# Nanobody variants against VirB7

The target is the type IV secretion system putative lipoprotein VirB7, from unclassified Bacteroidota.

Target sequence: MNRITFLAFAIFALTSCQSDSAKEIPAGVISRDSMVKIMADVHIAEARIQISDIRNSNPALKNTYIQEVLRRAGTDTARFNFSFKYYSGNPERFASMYEEVIIEISKKQAKQ

Starting nanobody, numbered sequentially: EVQLVESGGGLVQAGGSLRLSCVASGITSRSLAMAWYRQPPGNERDWVATIVPFFTAYADSVKGRFTVSRDNAKNTLYLQMNSLEPEDTATYYCWDFQRKIWGQGTLVTVSS

In silico complex, binder last:
């Protein structure tokens, strides 16, 4: 690879390094960065439900609570499930996303 | 060292059922995010189902027929496969998103 080819390759490489979350995801899929934050919020909400020991827990009440978390994030159950399915399809991509979810959970719990 | 070991594969007639298991050996803590993938003969490995705390998702081709679940007491991930079709013939792998490891796979053959 000579200097001229390297320069042209570097330009293409920089273009290729753009975030996947903002580029080339299907319509209706939540962006990667938003999805990480939403998944963190859902995990925290579910953990709080378990800790509160909702012995009178109604599945409908639990679903309503999660629906409210999604609504506050600007989405809904259908869009979240669609997006989850999309991101889950690639094992290594979703593994990297889930690492960020764990970090985001830690950040949110440290603020409390 | 953690290893994932699948079992429960075999030969089954179309319309039949199988239950696959994935046991994590050497586990001292469980991963929160796990999945099933399958590789049909001569084809790429395809996503089947994902389980995280509080969510499951399925590929359209298996939705309503397959159920992913886990037994935390046994550190075991399950895939219940009902209404099997010849197109379900594949080697089935479990995947750990946090540890980024595959199991060795278990072969499922569905005959007509």
């Amino acid at each position: 690879m000579n200097r001229i080819t390297f320069l042209a390759f570097a330009i293409f490489a920089l273009t290729s390094c753009q975030s996947d979350s903002a580029k080339e995801i299907p319509a209706g899929v939540i962006s990667r960065d938003s999805m990480v934050k939403i998944m963190a919020d859902v995990h925290i909400a579910e953990a709080r439900i378990q800790i509160s020991d909702i012995r009178n827990s109604n599945p409908a009440l639990k679903n309503t609570y999660i629906q409210e978390v999604l609504r506050r994030a600007g989405t809904d159950t259908a869009r979240f499930n669609f997006s989850f399915k999309y991101y889950s399809g690639n094992p290594e991509r979703f593994a990297s996303m889930y690492e960020e979810v764990i970090i985001e959970i830690s950040k949110k719990q440290a603020k409390q | 060292e953690v290893q994932l070991v699948e079992s429960g594969g075999g030969l089954v007639q179309a319309g039949g059922s199988l239950r696959l298991s994935c046991v994590a050996s050497g586990i001292t803590s469980r991963s929160l995010a796990m999945a099933w993938y399958r590789q049909p003969p001569g084809n790429e490995r395809d996503w089947v189902a994902t389980i995280v705390p509080f969510f499951t998702a399925y590929a359209d081709s298996v939705k309503g027929r397959f159920t992913v679940s886990r037994d935390n007491a046994k550190n075991t991930l399950y895939l219940q496969m009902n209404s099997l079709e010849p197109e379900d013939t594949a080697t089935y792998y479990c995947w750990d998103f946090q540890r980024k490891i595959w199991g060795q796979g278990t072969l499922v053959t569905v005959s007509s």

All structures and binding effects described here are computed, not measured.

## 1. F97→W

The binder's F97, in CDR3, rests against target P91, F94 and A95. With F97→W, the binder is predicted to rank far below the starting design, so F97 stays. The variant has no reliable pose, perhaps because the indole is too bulky for this spot.

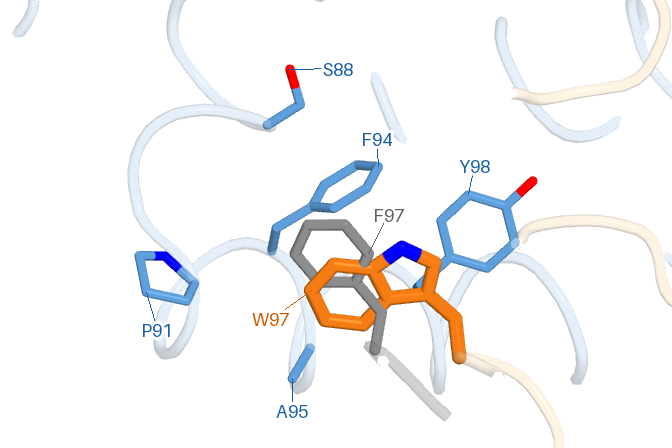
F97→W near target P91, F94 and A95, with the old side chain gray, the new one orange and target residues blue. Throughout, dashed lines are the polar contacts of just the one model drawn; only those that persist from model to model count as bonds in the text.

## 2. V52→T + A57→S

Both CDR2 residues contact target F84. After these mutations, the binder is predicted to bind much more loosely, and neither is kept. T52 meets target Y98 instead, S57 only grazes F84, and binder W95 loses its hydrogen bond to the target backbone. Hydroxyls probably make poor partners for this aromatic surface.

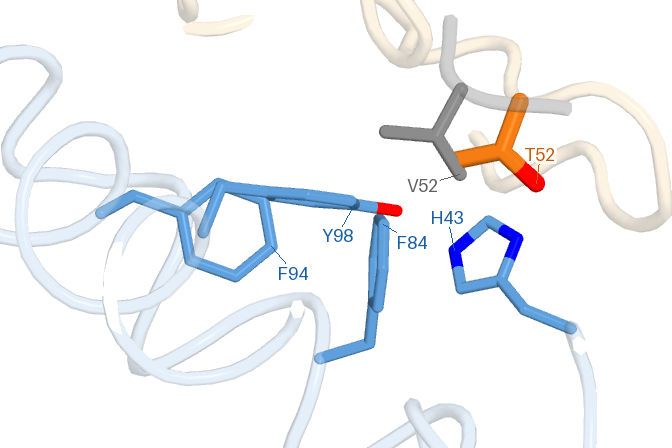
V52→T near target F84, F94 and Y98.

## 3. W95→M + K100→W

In CDR3, W95 lies against target P91 and hydrogen-bonds to its backbone, while K100 touches target A95 and forms a salt bridge with E99. Predicted engagement falls sharply, so the starting design stands. W100 reaches target P91, E92 and A95, but M95 hardly meets P91. Both polar interactions are gone, and either loss could matter.

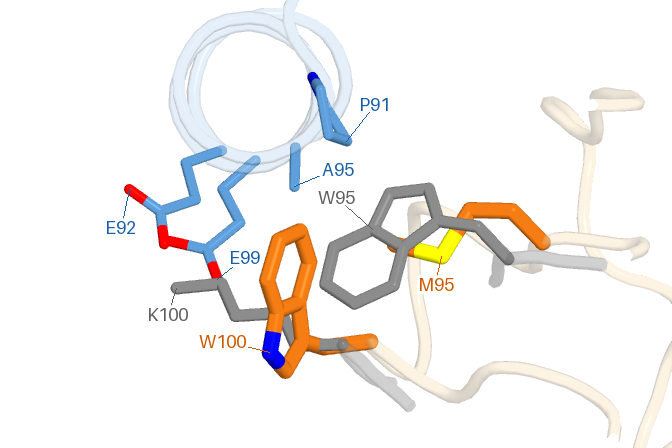
W95→M + K100→W near target P91, E92, A95 and E99.

## 4. A33→R + Y58→N

A33 in CDR1 touches target Y98, and Y58 in CDR2 brushes target K85. Carrying both mutations, the binder forms a much weaker predicted interaction, and they are dropped. R33 adds target I102, while N58 makes no lasting contact. Binder F97 loses P91 and K100 loses its salt bridge, suggesting that the long arginine displaces CDR3.

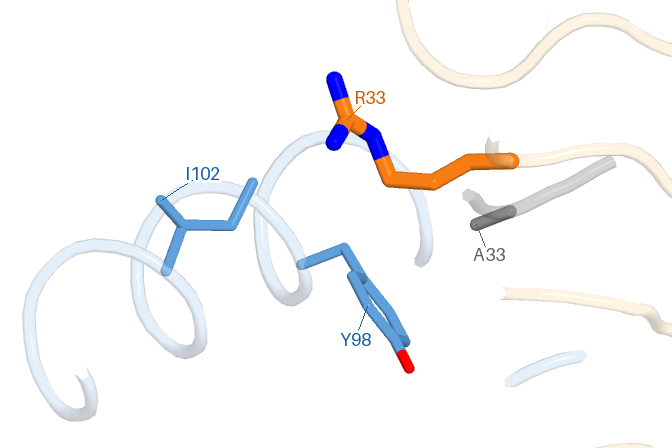
A33→R beside target Y98 and I102.

## 5. F97→N

F97 offers only nonpolar contact to target P91, F94 and A95. With F97→N, the binder is predicted to rank above the starting design and becomes the best design so far. N97 stays against F94 and A95 and hydrogen-bonds to the backbone of both, which plausibly outweighs the lost bond between binder W95 and target P91. Binder L32 also gains target H43, and Q98 gains I102.

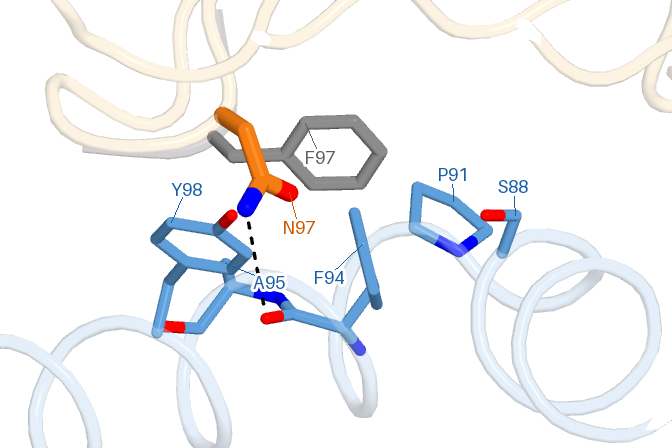
F97→N near target P91, F94 and A95.

## 6. F55→Y + Y58→N

F55 in CDR2 lies against target N81 and F84, and Y58 skims K85. The variant is expected to bind as before, so it is not adopted. Y55 adds target F80 and a hydrogen bond to N81, while N58 remains peripheral. The contacts do not explain why these additions bring no gain.

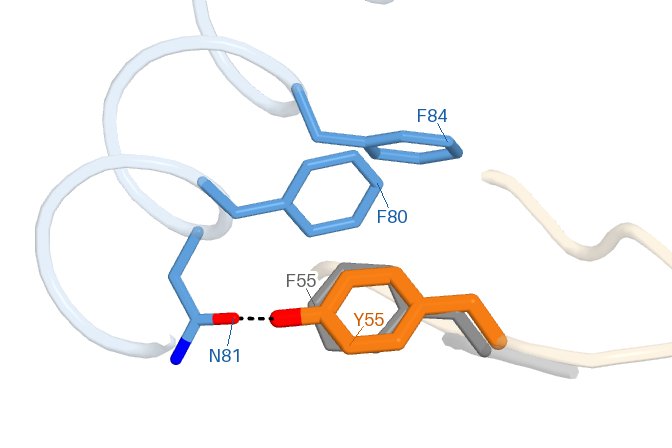
F55→Y beside target F80, N81 and F84.

## 7. F55→Q + N97→L

F55 contacts target N81 and F84, and N97 bonds to the backbone of target F94 and A95. Predicted engagement is greatly reduced, and variant 5 remains the best design so far. The pose shifts, with Q55 hydrogen-bonding to target H43. L97 touches target F94, A95 and Y98, but its side chain cannot hydrogen-bond. Giving up both an aromatic contact and a polar anchor probably unseats the binder.

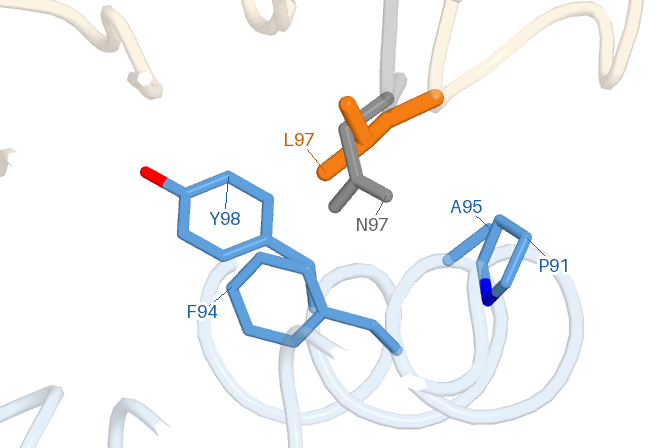
N97→L near target F94, A95 and Y98.

## 8. S29→F + K100→R

S29 in CDR1 has no persistent target contact, while K100 touches target A95 and pairs with E99. The predicted interaction is stronger, and both mutations are carried forward. R100 forms salt bridges with both target E92 and E99, and binder P53 gains target E46. Since F29 also stays off the target, the broad guanidinium is the likelier cause, though the mutations are not separated here.

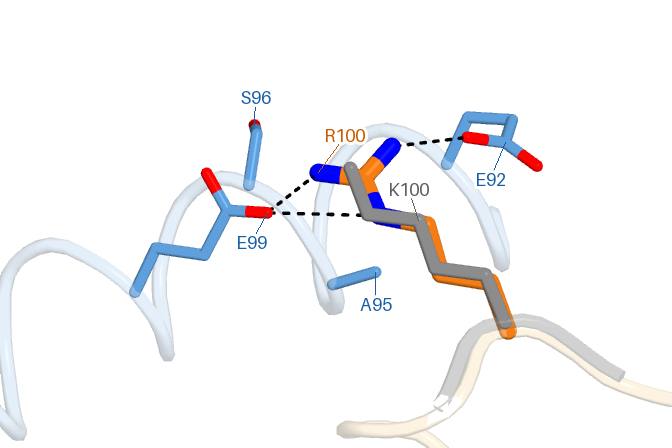
K100→R near target E92, A95 and E99.

## 9. F55→L + R100→K

F55 sits against target N81 and F84, and R100 bridges target E92 and E99. With this pair, the binder is predicted to rank below variant 8, which is retained. L55 keeps both contacts, but K100 reaches only one glutamate, E99. The missing salt bridge is a reasonable explanation.

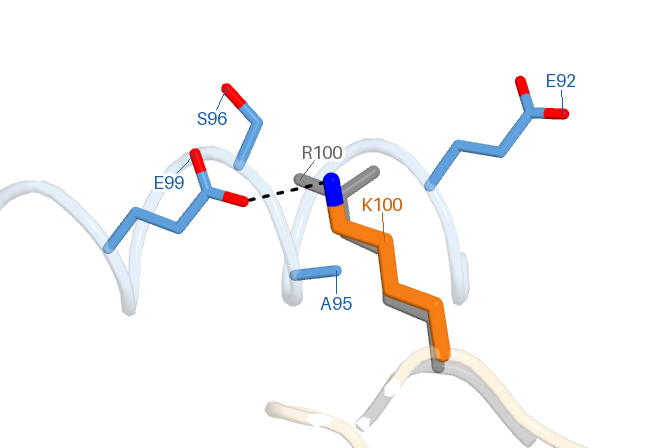
R100→K near target E92 and E99.

## 10. V52→I + N97→R

V52 touches target F84, and N97 bonds to the backbone of target F94 and A95. The variant is predicted to bind about as tightly as variant 8 and does not replace it. I52 preserves the F84 contact, while R97 keeps the A95 bond and leans on target Y98. Binder F54 trades target V42, H43 and F80 for I49 and I66, so gains and losses may cancel.

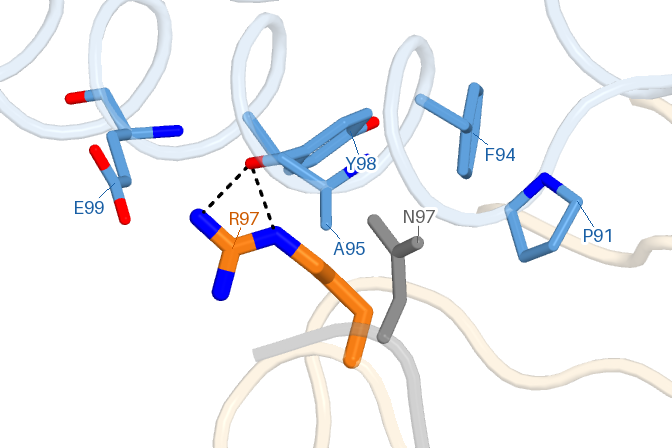
N97→R near target A95 and Y98.

## 11. F55→L + N97→F

F55 meets target N81 and F84, while N97 holds the backbone of target F94 and A95. Predicted engagement is comparable, and variant 8 stays. L55 contacts target F80 and F84, and F97 covers P91, F94 and A95. New bonds from binder Y37 and T50 to the backbone of target G89 and S88, respectively, may compensate for those of N97. The asparagine is apparently not essential.

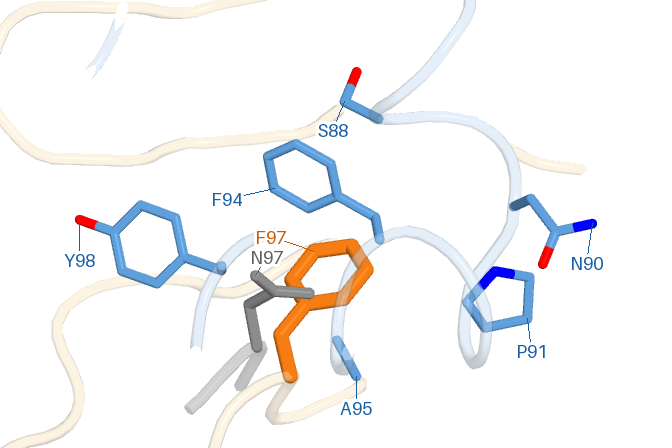
N97→F near target P91, F94 and A95.

## 12. F54→R + F55→L

F54 in CDR2 nestles among target V42, H43, E46, F80 and F84, and F55 touches N81 and F84. The predicted interaction is weaker, so neither mutation is kept. L55 contacts F80 and F84, while R54 retains only E46, now through a salt bridge. Since variant 11 tolerates L55, the likelier problem is that one charge pair cannot replace the ring's broad contact.

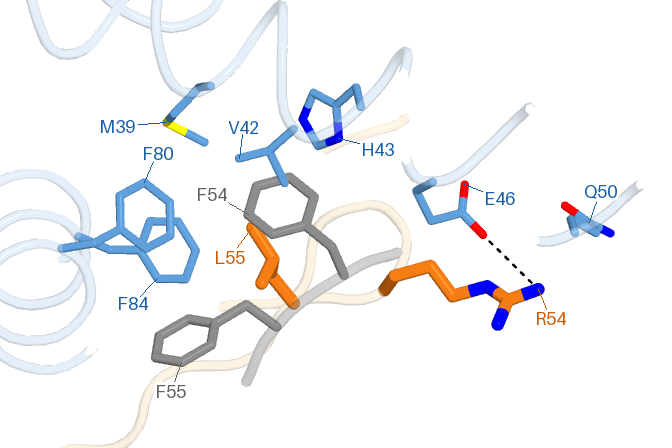
F54→R + F55→L near target H43, E46, F80 and F84.

## 13. P53→V + N97→D

P53 in CDR2 rests on target H43 and E46, and N97 bonds to the backbone of target F94 and A95. The variant is predicted to rank far below the best design so far and is discarded. V53 scarcely reaches H43, and D97 keeps only the A95 bond. Losing proline may loosen the loop, and aspartate adds negative charge near an acidic helix.

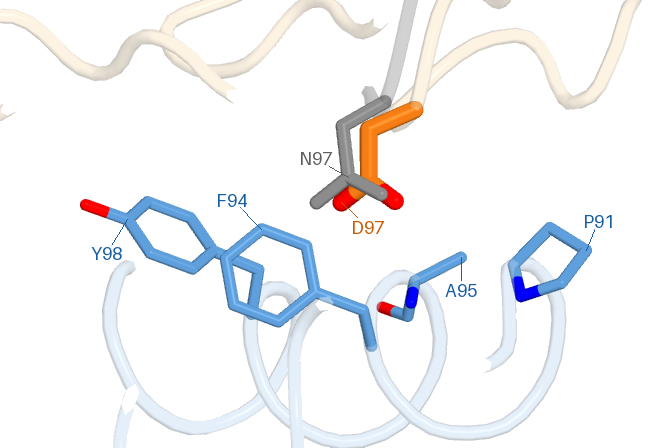
N97→D beside target F94 and A95.

## 14. N97→F + R100→K

N97 bonds to the backbone of target F94 and A95, and R100 pairs with target E92 and E99. After these reversions, the binder is expected to bind more loosely, so variant 8 stands. F97 regains target P91, but K100 loses the E92 salt bridge. Variants 9 and 14 share K100, whereas variant 11 combines their other mutations without a predicted penalty, which points to the value of R100.

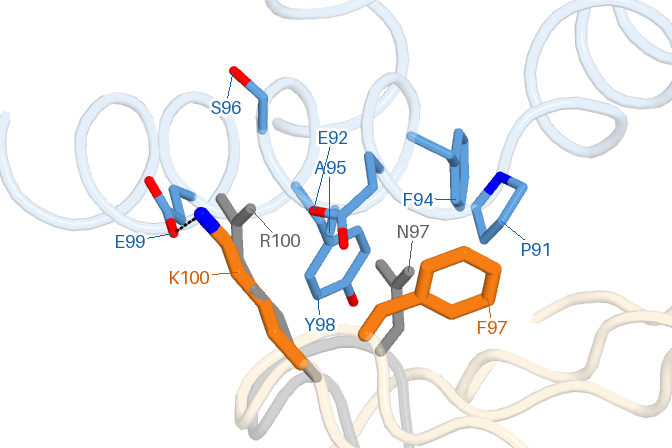
N97→F + R100→K near target P91, E92, F94, A95 and E99.

## 15. F54→H + A57→W

F54 contacts target V42, H43, E46, F80 and F84, while A57 touches F84. Predicted engagement drops steeply, and both mutations are set aside. H54 meets only target E46 and K62. W57 takes up target F80, N81 and F84, hydrogen-bonding to N81, as binder F55 loses N81 and F84. The indole seems to crowd out its neighbor while histidine abandons the hydrophobic patch.

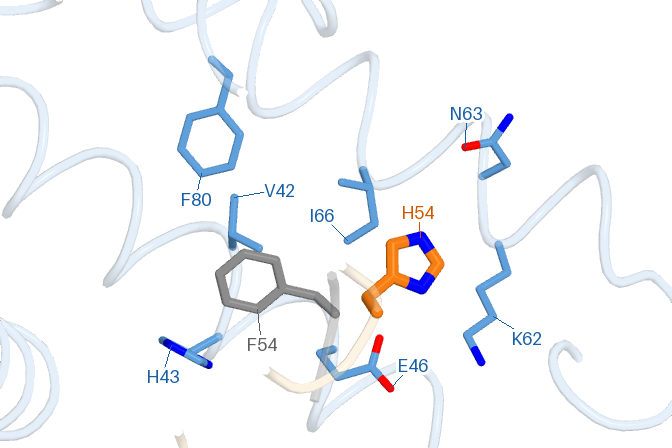
F54→H near target V42, H43, E46, K62 and F80.

## 16. P53→G + N97→R

P53 lies against target H43 and E46, and N97 bonds to the backbone of target F94 and A95. The predicted interaction is far weaker, leaving variant 8 in place. No dependable pose emerges. Because variant 10 tolerates R97, suspicion falls on glycine, which removes proline's ring and may leave CDR2 too flexible.

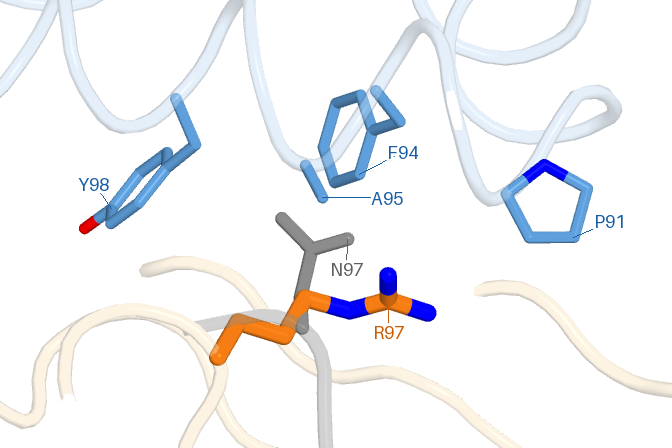
N97→R near target F94, A95 and Y98.

## 17. A33→T + R100→D

A33 touches target Y98, and R100 bridges target E92 and E99. The variant is predicted to rank far below the best design so far and is not kept. Its pose is too uncertain to assign contacts. Aspartate would be expected to repel both glutamates, though the larger T33 may also contribute.

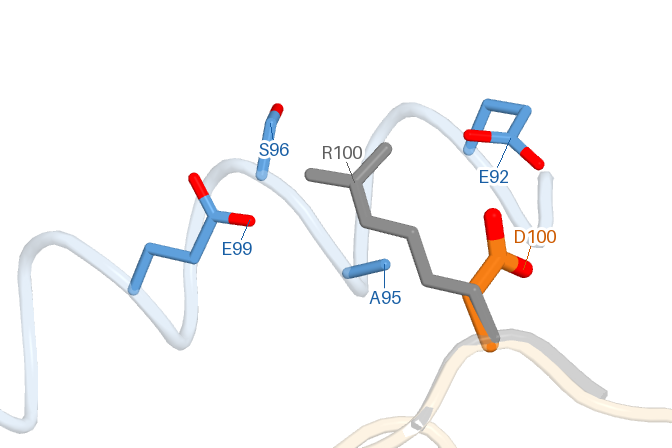
R100→D near target E92 and E99, with the variant laid onto the earlier design's pose.

## 18. F55→W + Y58→N

F55 contacts target N81 and F84, and Y58 grazes K85. After these mutations, the binder is predicted to bind tighter, and both are kept. W55 spans target L70, T77, F80, N81 and F84 and hydrogen-bonds to N81. Binder T50 gains a bond to target S88, and F54 reaches target M39. N58 stays marginal, as in variant 6, so the indole's wider reach probably drives the gain.

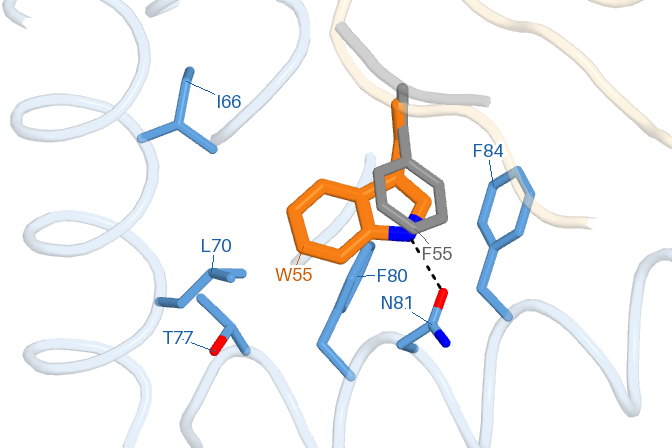
F55→W among target L70, T77, F80, N81 and F84.

## The final design

Variant 18 is the best overall, carrying S29→F + F55→W + Y58→N + F97→N + K100→R. It is predicted to bind far better than the starting design, with a confidently modelled interface.

Final sequence: EVQLVESGGGLVQAGGSLRLSCVASGITFRSLAMAWYRQPPGNERDWVATIVPFWTANADSVKGRFTVSRDNAKNTLYLQMNSLEPEDTATYYCWDNQRRIWGQGTLVTVSS

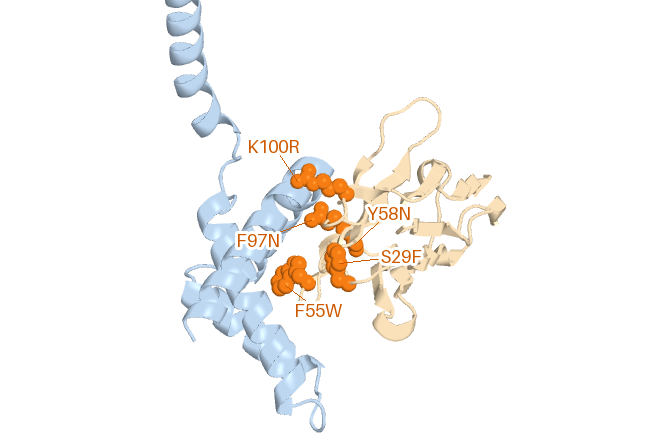
The final complex, with the target pale blue, the binder pale orange and side chains that differ from the start as orange spheres.

## What this target wants

The predictions favor a largely hydrophobic CDR2. Binder P53 sits against target H43 and E46, F54 covers the patch around target M39, V42 and F80, and W55 extends toward target L70 and T77 while bonding to N81. Beside target F84 and Y98, they favor valine or isoleucine at binder position 52 and alanine at 33 and 57.

In CDR3, they favor arginine at 100, pairing with target E92 and E99, and W95 against target P91. Asparagine at 97 suits the backbone of target F94 and A95, although phenylalanine and arginine are tolerated in some combinations. Framework residues Y37, W47, D60 and W102, never mutated here, complete the interface along target K85 to P91.

The predictions disfavor tryptophan at binder position 97. With less certainty, because the mutations come in pairs, they also disfavor replacing P53, polar residues at 52, 54 or 57, glutamine at 55, bulk at 33 or 57, and acidic side chains at 97 or 100.